The target is an ANTAR domain-containing protein from Micromonosporaceae, and the sequence used here may represent a single domain of it.

Target sequence: MYGSPEQALYVLDQAADVRARADVTWRSAIRQALASKASIDQIADRAHTTVEQILAIVATPPQAPKSESPRSGGCFPRNAGRW

Starting design, a 74-residue minibinder: MSLEELAARLIRIAREVMKAKDAERAVREGKRLIRRLINEAASEYPPYIAGQLYQIQEEWYIILDLIREKLLAQ

The predicted pose of the binder on its target:
């Protein structure tokens, strides 16, 4: 079966989704490396980014996939949100 | 202050520290500014958001320490 425009766009949609999920992991890994006190130049080199981009990432609250986590994990919260 | 404005100010502080002639003084002053900015912003948000801002504060102290080490190694 050879590619059609519709099939190509479908593959593109899948690739974009994979890239978006990898981006979340990548940003989280940068924060973890900073928390471990790795050199900022090493972090930039290993992440294939710049010090400026690292600053931009860390200047905002973490954007973990929280919108799913409290609900999708099953039937807890066990009163952890109770204070 | 908006979270967007806070982010811009944090980035500006790091940029000024990176340009500084006296790395030790610049980092010390930068940490004081960061603490003031975070405290001011956190007072305007619910505890959940304020907690994330204090996490950012800790991360930015680390960033400034790493910048100091980079400047002193030149």
């Amino acid at each position: 079966m050879y590619g059609s425009p519709e099939q190509a766009l479908y593959v593109l949609d899948q690739a974009a989704d994979v890239r978006a999920r990898a981006d979340v992991t990548w940003r989280s890994a940068i924060r973890q490396a900073l928390a471990s006190k790795a050199s900022i130049d090493q972090i930039a080199d290993r992440a294939h980014t710049t010090v400026e981009q690292i600053l931009a990432i860390v200047a905002t609250p973490p954007q973990a996939p929280k919108s799913e986590s409290p609900r999708s994990g099953g039937c807890f919260p066990r009163n952890a949100g109770r204070w | 202050m908006s979270l967007e404005e806070l982010a811009a100010r944090l980035i500006r502080i790091a940029r000024e520290v990176m340009k500084a002639k006296d790395a030790e003084r610049a980092v010390r002053e930068g940490k004081r500014l960061i603490r003031r900015l975070i405290n001011e912003a956190a007072s305007e948000y619910p505890p959940y958001i304020a907690g994330q801002l204090y996490q950012i504060q800790e991360e930015w102290y680390i960033i400034l320490d790493l910048i100091r080490e980079k400047l002193l190694a030149q």

The site on the target is a largely helical, nonpolar patch that includes Leu34, Ile40, Leu55, Ala56, Val58 and Ala59. Around it lie the charged Arg31, Asp41 and Glu52 and two loop segments, Lys37 to Ser39 and Thr60 to Pro62. The binder meets this surface with helices 1 and 3.

All complexes described here are computer models, and the outcomes drawn from them are predicted, not measured. Each mutant carries one or two swaps in the binder and is compared with the parent, the best design at that point.

The first mutant combines A14V and E59A. In the parent, Ala14 of helix 1 rests on target Leu55, while Glu59 of helix 3 forms a salt bridge with target Arg31 and lies against Val58. Computed binding goes down sharply, and the model finds no reliable placement for the binder. Crowding at position 14 and lost side-chain contact at 59 may both contribute.

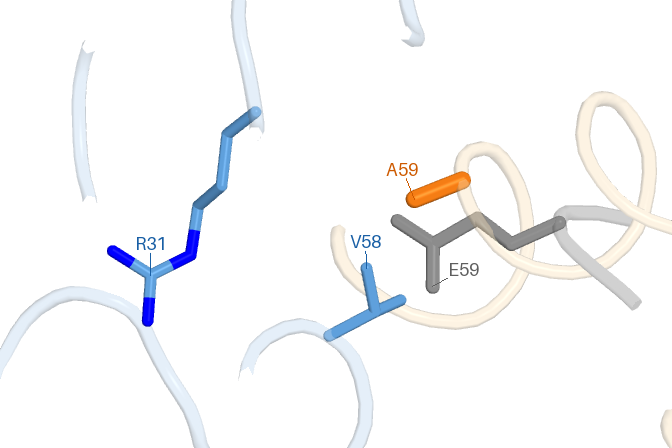
The E59A swap beside target Arg31 and Val58, with the old side chain in gray, the new one in orange and target residues in blue. Each close-up shows one of several predicted models, with close polar atoms joined by dashes; some don't hold up in repeat predictions, and the text doesn't count them.

Q55M and L66V alter Gln55, which grazes target Pro62, and Leu66, which leans on target Lys37 and Ala38. This mutant underperforms in silico. Met55 makes no lasting contact and Val66 only brushes target Ala38, although binder Leu10 now meets target Ala59. Valine's shorter reach is a plausible cause, but the two swaps are not separated.

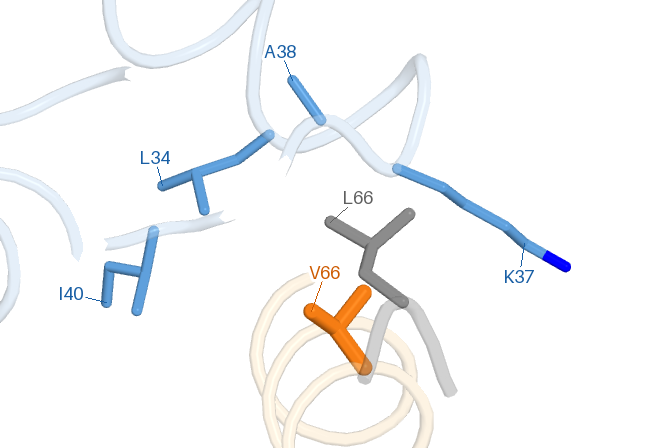
The L66V swap with target Leu34, Lys37, Ala38 and Ile40.

A14V alone enlarges the alanine that sits on target Leu55. Predicted binding is weaker. Val14 still touches that leucine and binder Leu10 gains target Ala59, but binder Leu66 and Lys70 lose their packing against target Ala38 and Asp41, respectively. The branched side chain may nudge the binder enough to loosen the end of helix 3.

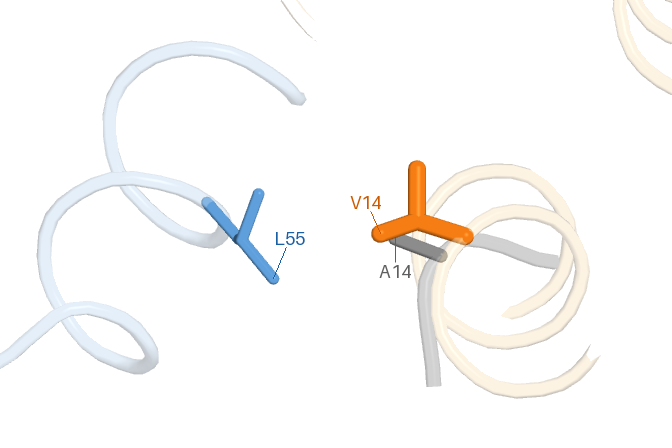
The A14V swap next to target Leu55.

A7Y and A14P replace two helix 1 alanines that contact target Ala59 and Leu55, respectively. The mutant comes out far behind in the prediction, with no dependable binding geometry. Proline lacks the backbone amide hydrogen that a helix needs and probably distorts helix 1; the share due to the bulky tyrosine is unknown.

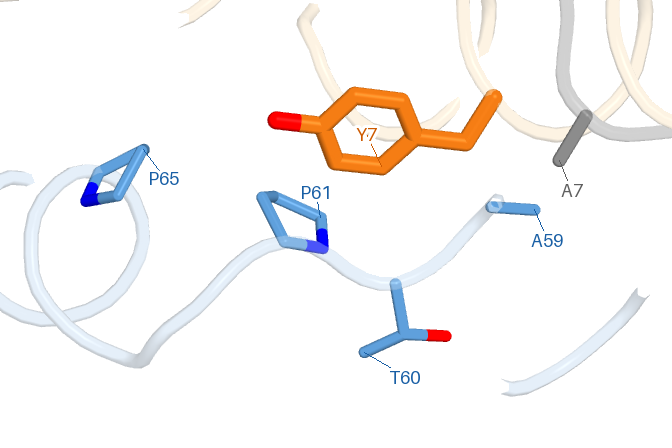
The A7Y swap with target Ala59, Thr60, Pro61 and Pro65.

Q52V changes the helix 3 glutamine that lies against target Pro61. By the model, this mutant is less likely to bind. Its placement is too uncertain to assign contacts. Valine is shorter than glutamine and less suited to a helix, and either property could unsettle this edge of the interface.

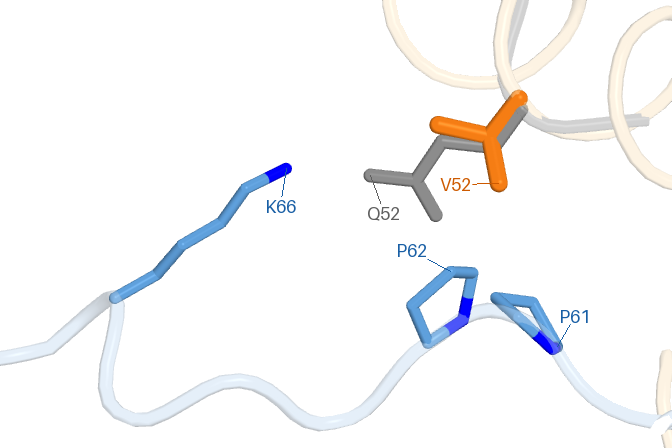
The Q52V swap, overlaid on the parent's pose, with target Pro61, Pro62 and Lys66.

I63W replaces a helix 3 isoleucine nestled among target Leu34, Leu55 and Val58. Predicted binding is much weaker, and no well-defined complex emerges. Although tryptophan is also hydrophobic, its double ring is probably too large for the space between these residues.

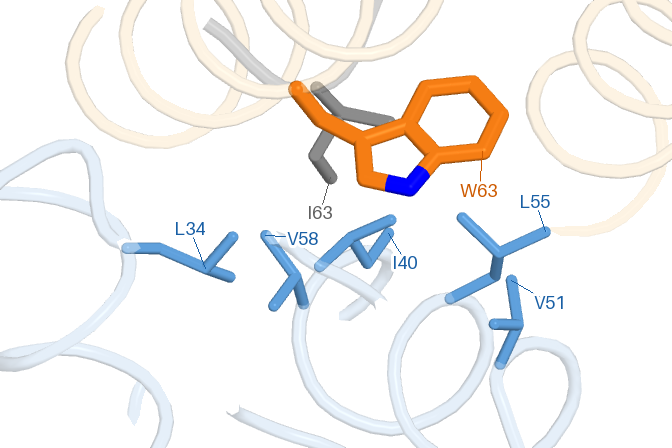
The I63W swap, overlaid on the parent's pose, among target Leu34, Ile40, Val51, Leu55 and Val58.

Y48F and E59K pair a swap at Tyr48, which has no persistent target contact, with one at Glu59, the partner of target Arg31 and Val58. The mutant underperforms badly in silico and cannot be placed with confidence. Lysine would set a positive charge beside the target arginine, making repulsion a likely factor, though an effect of Y48F is not excluded.

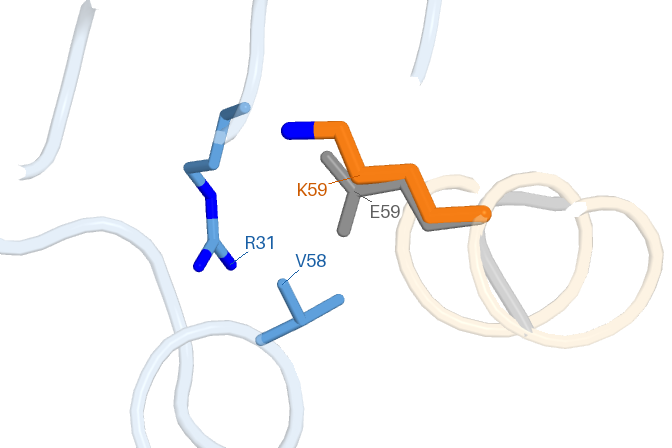
The E59K swap, overlaid on the parent's pose, with target Arg31 and Val58.

A14I and L66F enlarge both Ala14, on target Leu55, and Leu66, on target Lys37 and Ala38. Computed binding drops steeply, leaving no trustworthy pose. Crowding by Ile14 would agree with the result for valine there, and the rigid Phe66 ring may also fit poorly against the target loop.

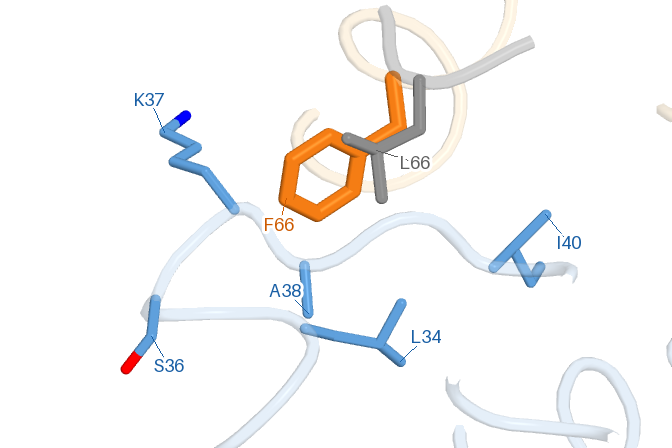
The L66F swap with target Leu34, Ser36, Lys37, Ala38 and Ile40.

A14V is next combined with Y48M; of the original residues, Ala14 touches target Leu55 and Tyr48 has no regular partner on the target. This mutant comes out behind in the prediction. Val14 keeps the leucine contact, Met48 remains unengaged, and binder Leu66 loses target Ala38. The resemblance to A14V alone suggests that the methionine changes little.

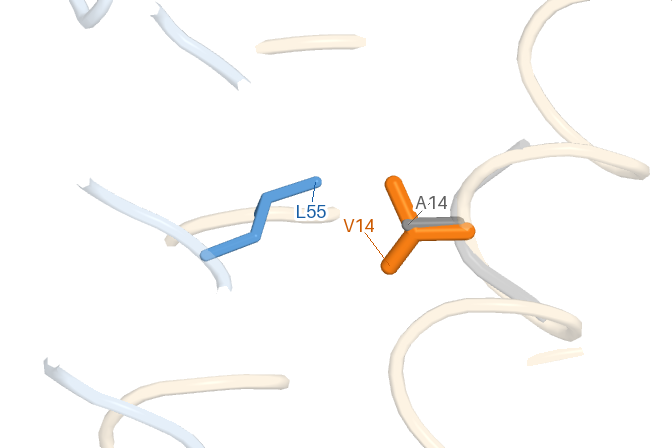
The A14V swap beside target Leu55, with the parent overlaid on the mutant's pose.

A7K puts a long, charged side chain in place of the alanine facing target Ala59. Predicted binding is about the same, and the parent is retained. Lys7 lies along target Ala56 and Ala59. Binder Leu10 gains target Ala59 as binder Ile11 loses it, and binder Gln52 adds target Pro62. Lysine can probably pack with its hydrocarbon stem while leaving its charge in solvent.

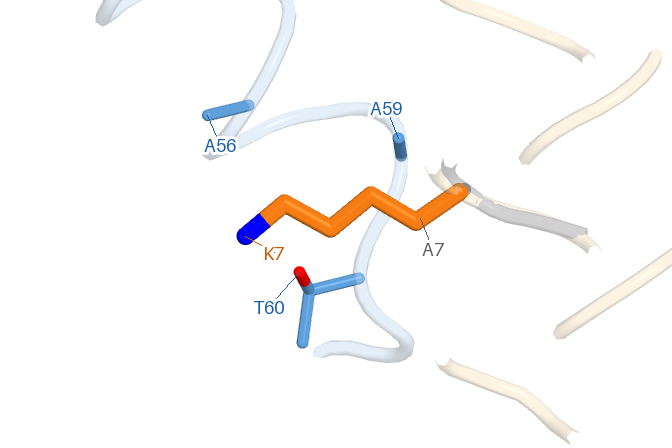
The A7K swap with target Ala56, Ala59 and Thr60, the parent overlaid on the mutant's pose.

R15M replaces the helix 1 arginine that forms a salt bridge with target Glu52. The mutant is level with the parent in silico and is not carried forward. Met15 only skims target Leu55. Binder Leu10 and Gln52 pick up target Ala59 and Pro62, respectively, while binder Leu66 loses target Ala38. Either the salt bridge contributes little or the new contacts offset its loss.

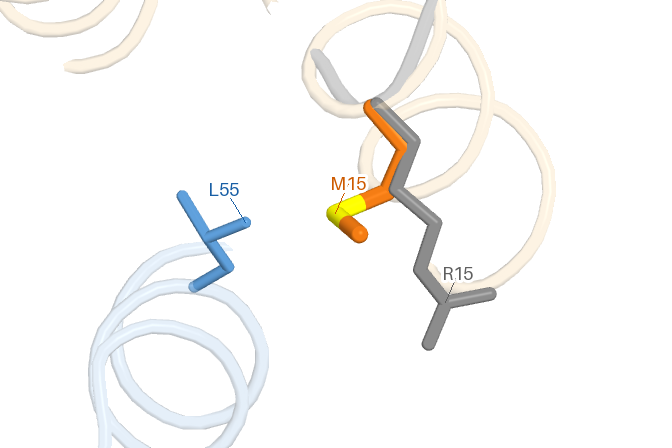
The R15M swap near target Leu55, with the parent overlaid on the mutant's pose.

E24D shortens a helix 2 glutamate that makes no sustained contact with the target. Computed binding is essentially unchanged, and the parent stays. Asp24 is likewise unengaged, as might be expected when a swap preserves charge away from the interface.

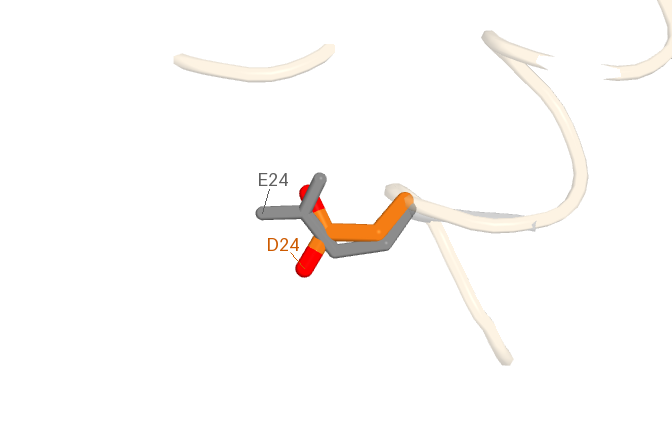
The E24D swap, with the parent overlaid on the mutant's pose and no target residue near enough to draw.

I11N and E59R affect both contacting helices: Ile11 covers target Leu55, Ala56 and Ala59, and Glu59 engages target Arg31 and Val58. The mutant is far less likely to bind, by the model, which settles on no clear arrangement. Asparagine would bring a polar amide onto a nonpolar surface and arginine would face a like charge, so either could be responsible.

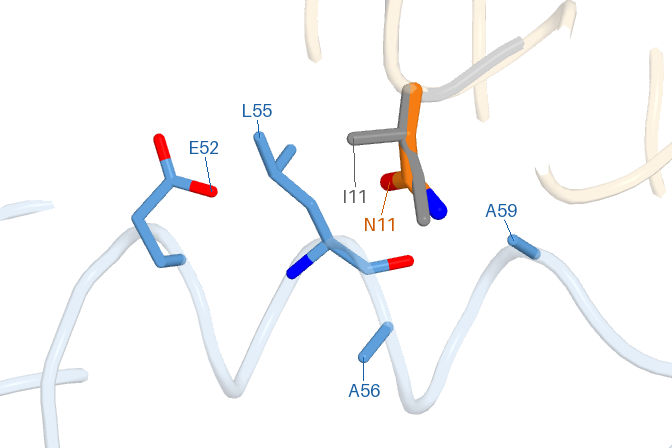
The I11N swap, overlaid on the parent's pose, with target Glu52, Leu55, Ala56 and Ala59.

I11T changes only the isoleucine spanning target Leu55, Ala56 and Ala59. Computed binding goes down. Thr11 makes glancing contacts with target Glu52, Leu55 and Ala59, and binder Leu66 loses target Ala38. Threonine keeps the branching of isoleucine but appears too small and polar to cover this patch.

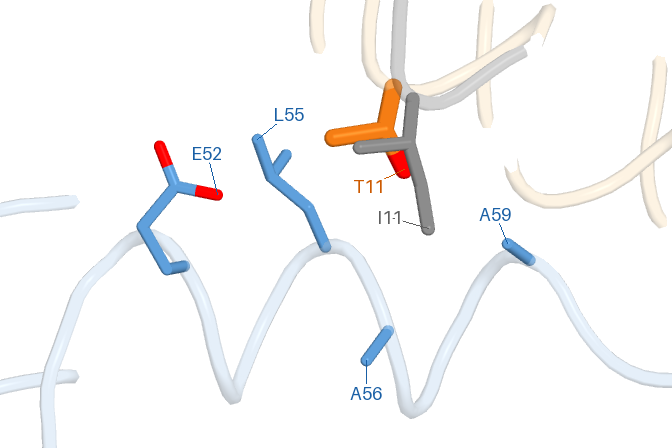
The I11T swap with target Glu52, Leu55, Ala56 and Ala59.

W60F replaces the helix 3 tryptophan that contacts target Leu55, Val58 and Ala59 and hydrogen-bonds to the Val58 backbone. The mutant outperforms the starting design in silico and becomes the parent. Phe60 keeps target Val58 and Ala59, giving up Leu55 and the hydrogen bond, while binder Ile56 trades target Thr60 for Ala59. The shorter contact list does not itself explain the gain; the smaller ring may let helix 3 sit more comfortably.

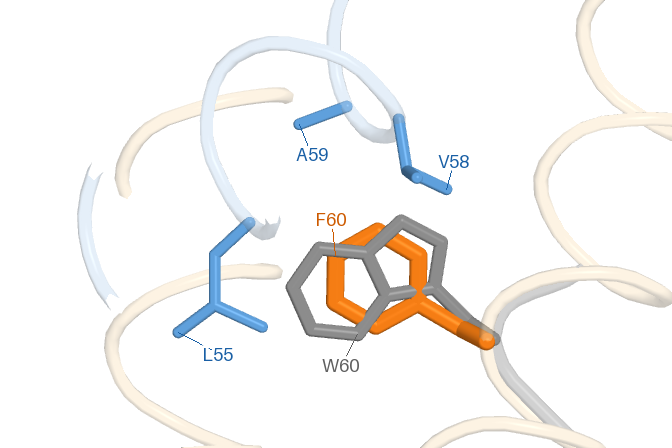
The W60F swap with target Leu55, Val58 and Ala59, the earlier binder overlaid on the mutant's pose.

On this parent, E59Y and L66Q replace Glu59, which bridges to target Arg31 and touches Val58, and Leu66, which rests on target Lys37 and Ala38. Predicted binding is much stronger, and both swaps join W60F in the new parent. The binder shifts on the target. Tyr59 lies against target Arg31, Leu34 and Val58, while Gln66 hydrogen-bonds to the backbone of target Ala38 and Ile40 and touches Ser39. Binder Ile56, Ile62 and Ile63 gain target Thr60, Ala35 and Ile40, respectively, whereas packing is lost between binder Ile63 and target Val58 and between binder Lys70 and target Asp41.

The tyrosine ring probably compensates for the salt bridge by covering more nonpolar surface, and the glutamine amide can satisfy exposed loop backbone as leucine cannot. Neither swap is tested alone, so the gain belongs to the pair.

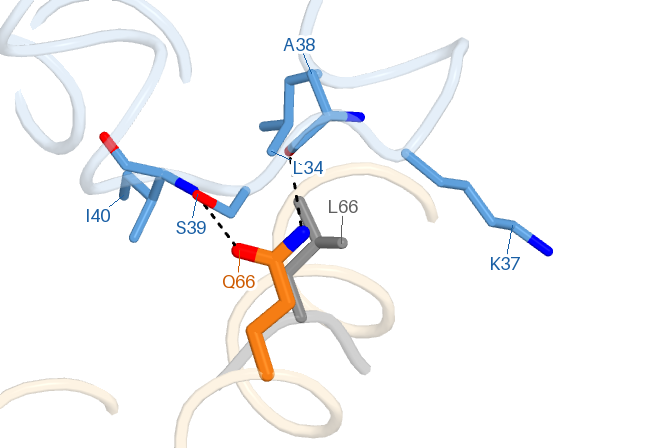
The L66Q swap with target Leu34, Lys37, Ala38, Ser39 and Ile40.

F60E substitutes glutamate for the ring lying on target Val58 and Ala59. This mutant falls far behind in the prediction. Glu60 scarcely reaches either residue, and the binder moves: its Ile11, Ile62 and Ile63 lose target Ala59, Ala35 and Ile40, respectively, while its Leu10 and Tyr45 meet target Ala59 and Pro70. Burying a carboxylate against nonpolar residues is costly and likely drives the rearrangement.

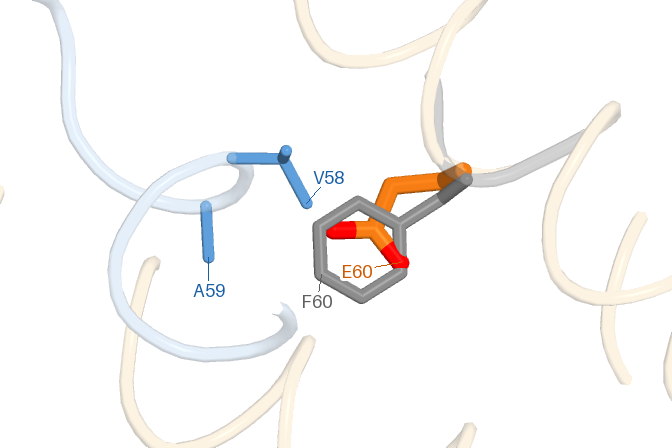
The F60E swap with target Val58 and Ala59, the parent overlaid on the mutant's pose.

R15H exchanges the arginine paired with target Glu52 for histidine. Predicted binding holds about steady, and the swap is not kept. His15 hydrogen-bonds to the same glutamate, while binder Ile11 loses target Ala56 and binder Ala14 loses target Leu55. Together with R15M, this suggests that the salt bridge is dispensable.

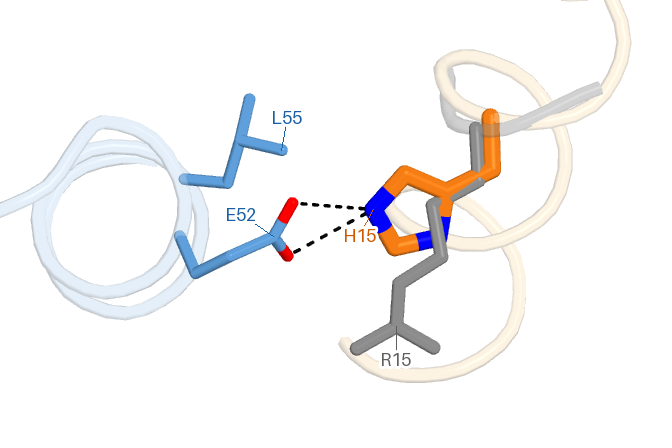
The R15H swap with target Glu52 and Leu55.

I56F places a ring where a helix 3 isoleucine meets target Ala59, Thr60 and Pro61. Computed binding goes down by a wide margin. Phe56 touches the same residues, and binder Gln52 loses target Pro61. These modest changes do not account for so large an effect, though the ring may crowd the start of the target loop.

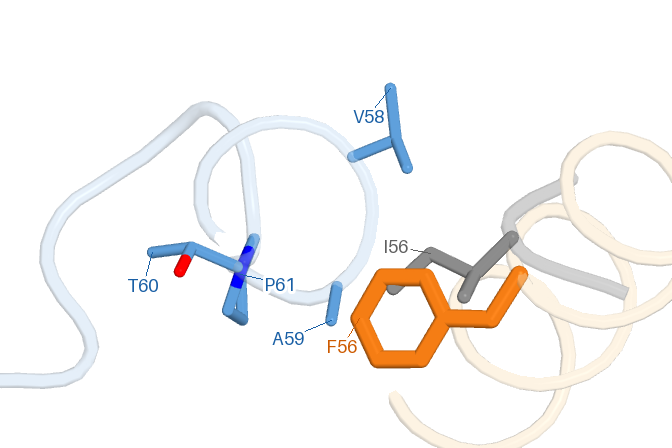
The I56F swap with target Val58, Ala59, Thr60 and Pro61.

The best design overall carries E59Y, W60F and L66Q. It comes out far ahead of the starting design in the prediction, and its interface is modeled with confidence.

Final sequence: MSLEELAARLIRIAREVMKAKDAERAVREGKRLIRRLINEAASEYPPYIAGQLYQIQEYFYIILDQIREKLLAQ

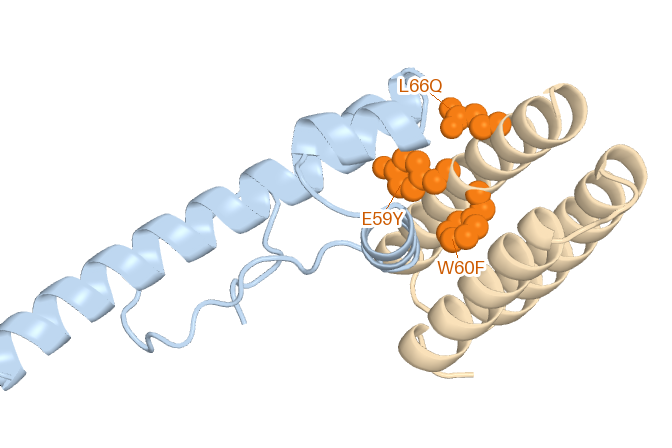
The whole final complex, with the target in pale blue, the binder in pale orange and the side chains that differ from the start as orange spheres.

For this target, the predictions favor a binder with closely fitted hydrophobic side chains at the center of the interface. Binder Ile11 covers target Leu55, Ala56 and Ala59; Ile56 meets target Ala59 to Pro61; and Ile63 fits among target Leu34, Ile40 and Leu55. At binder position 60, over target Val58 and Ala59, phenylalanine is preferred to tryptophan, and position 14 does best as a small alanine against target Leu55. At the rim, the model favors binder Tyr59 and Gln66 together, an aromatic ring across target Arg31, Leu34 and Val58 and an amide bonded to the backbone of target Ala38 and Ile40. It also favors keeping binder Gln52 beside target Pro61. Binder Arg15 and Lys70 form salt bridges with target Glu52 and Asp41, although position 15, like 7 and 24, tolerates the swaps tried.

The predictions argue against polar residues at binder position 11, a negative charge at 60, aromatic bulk at 56 or 63, and valine at 14 or 52. On the less direct evidence of paired swaps, they also disfavor proline or isoleucine at 14, alanine or a positive charge at 59, and valine or phenylalanine at 66.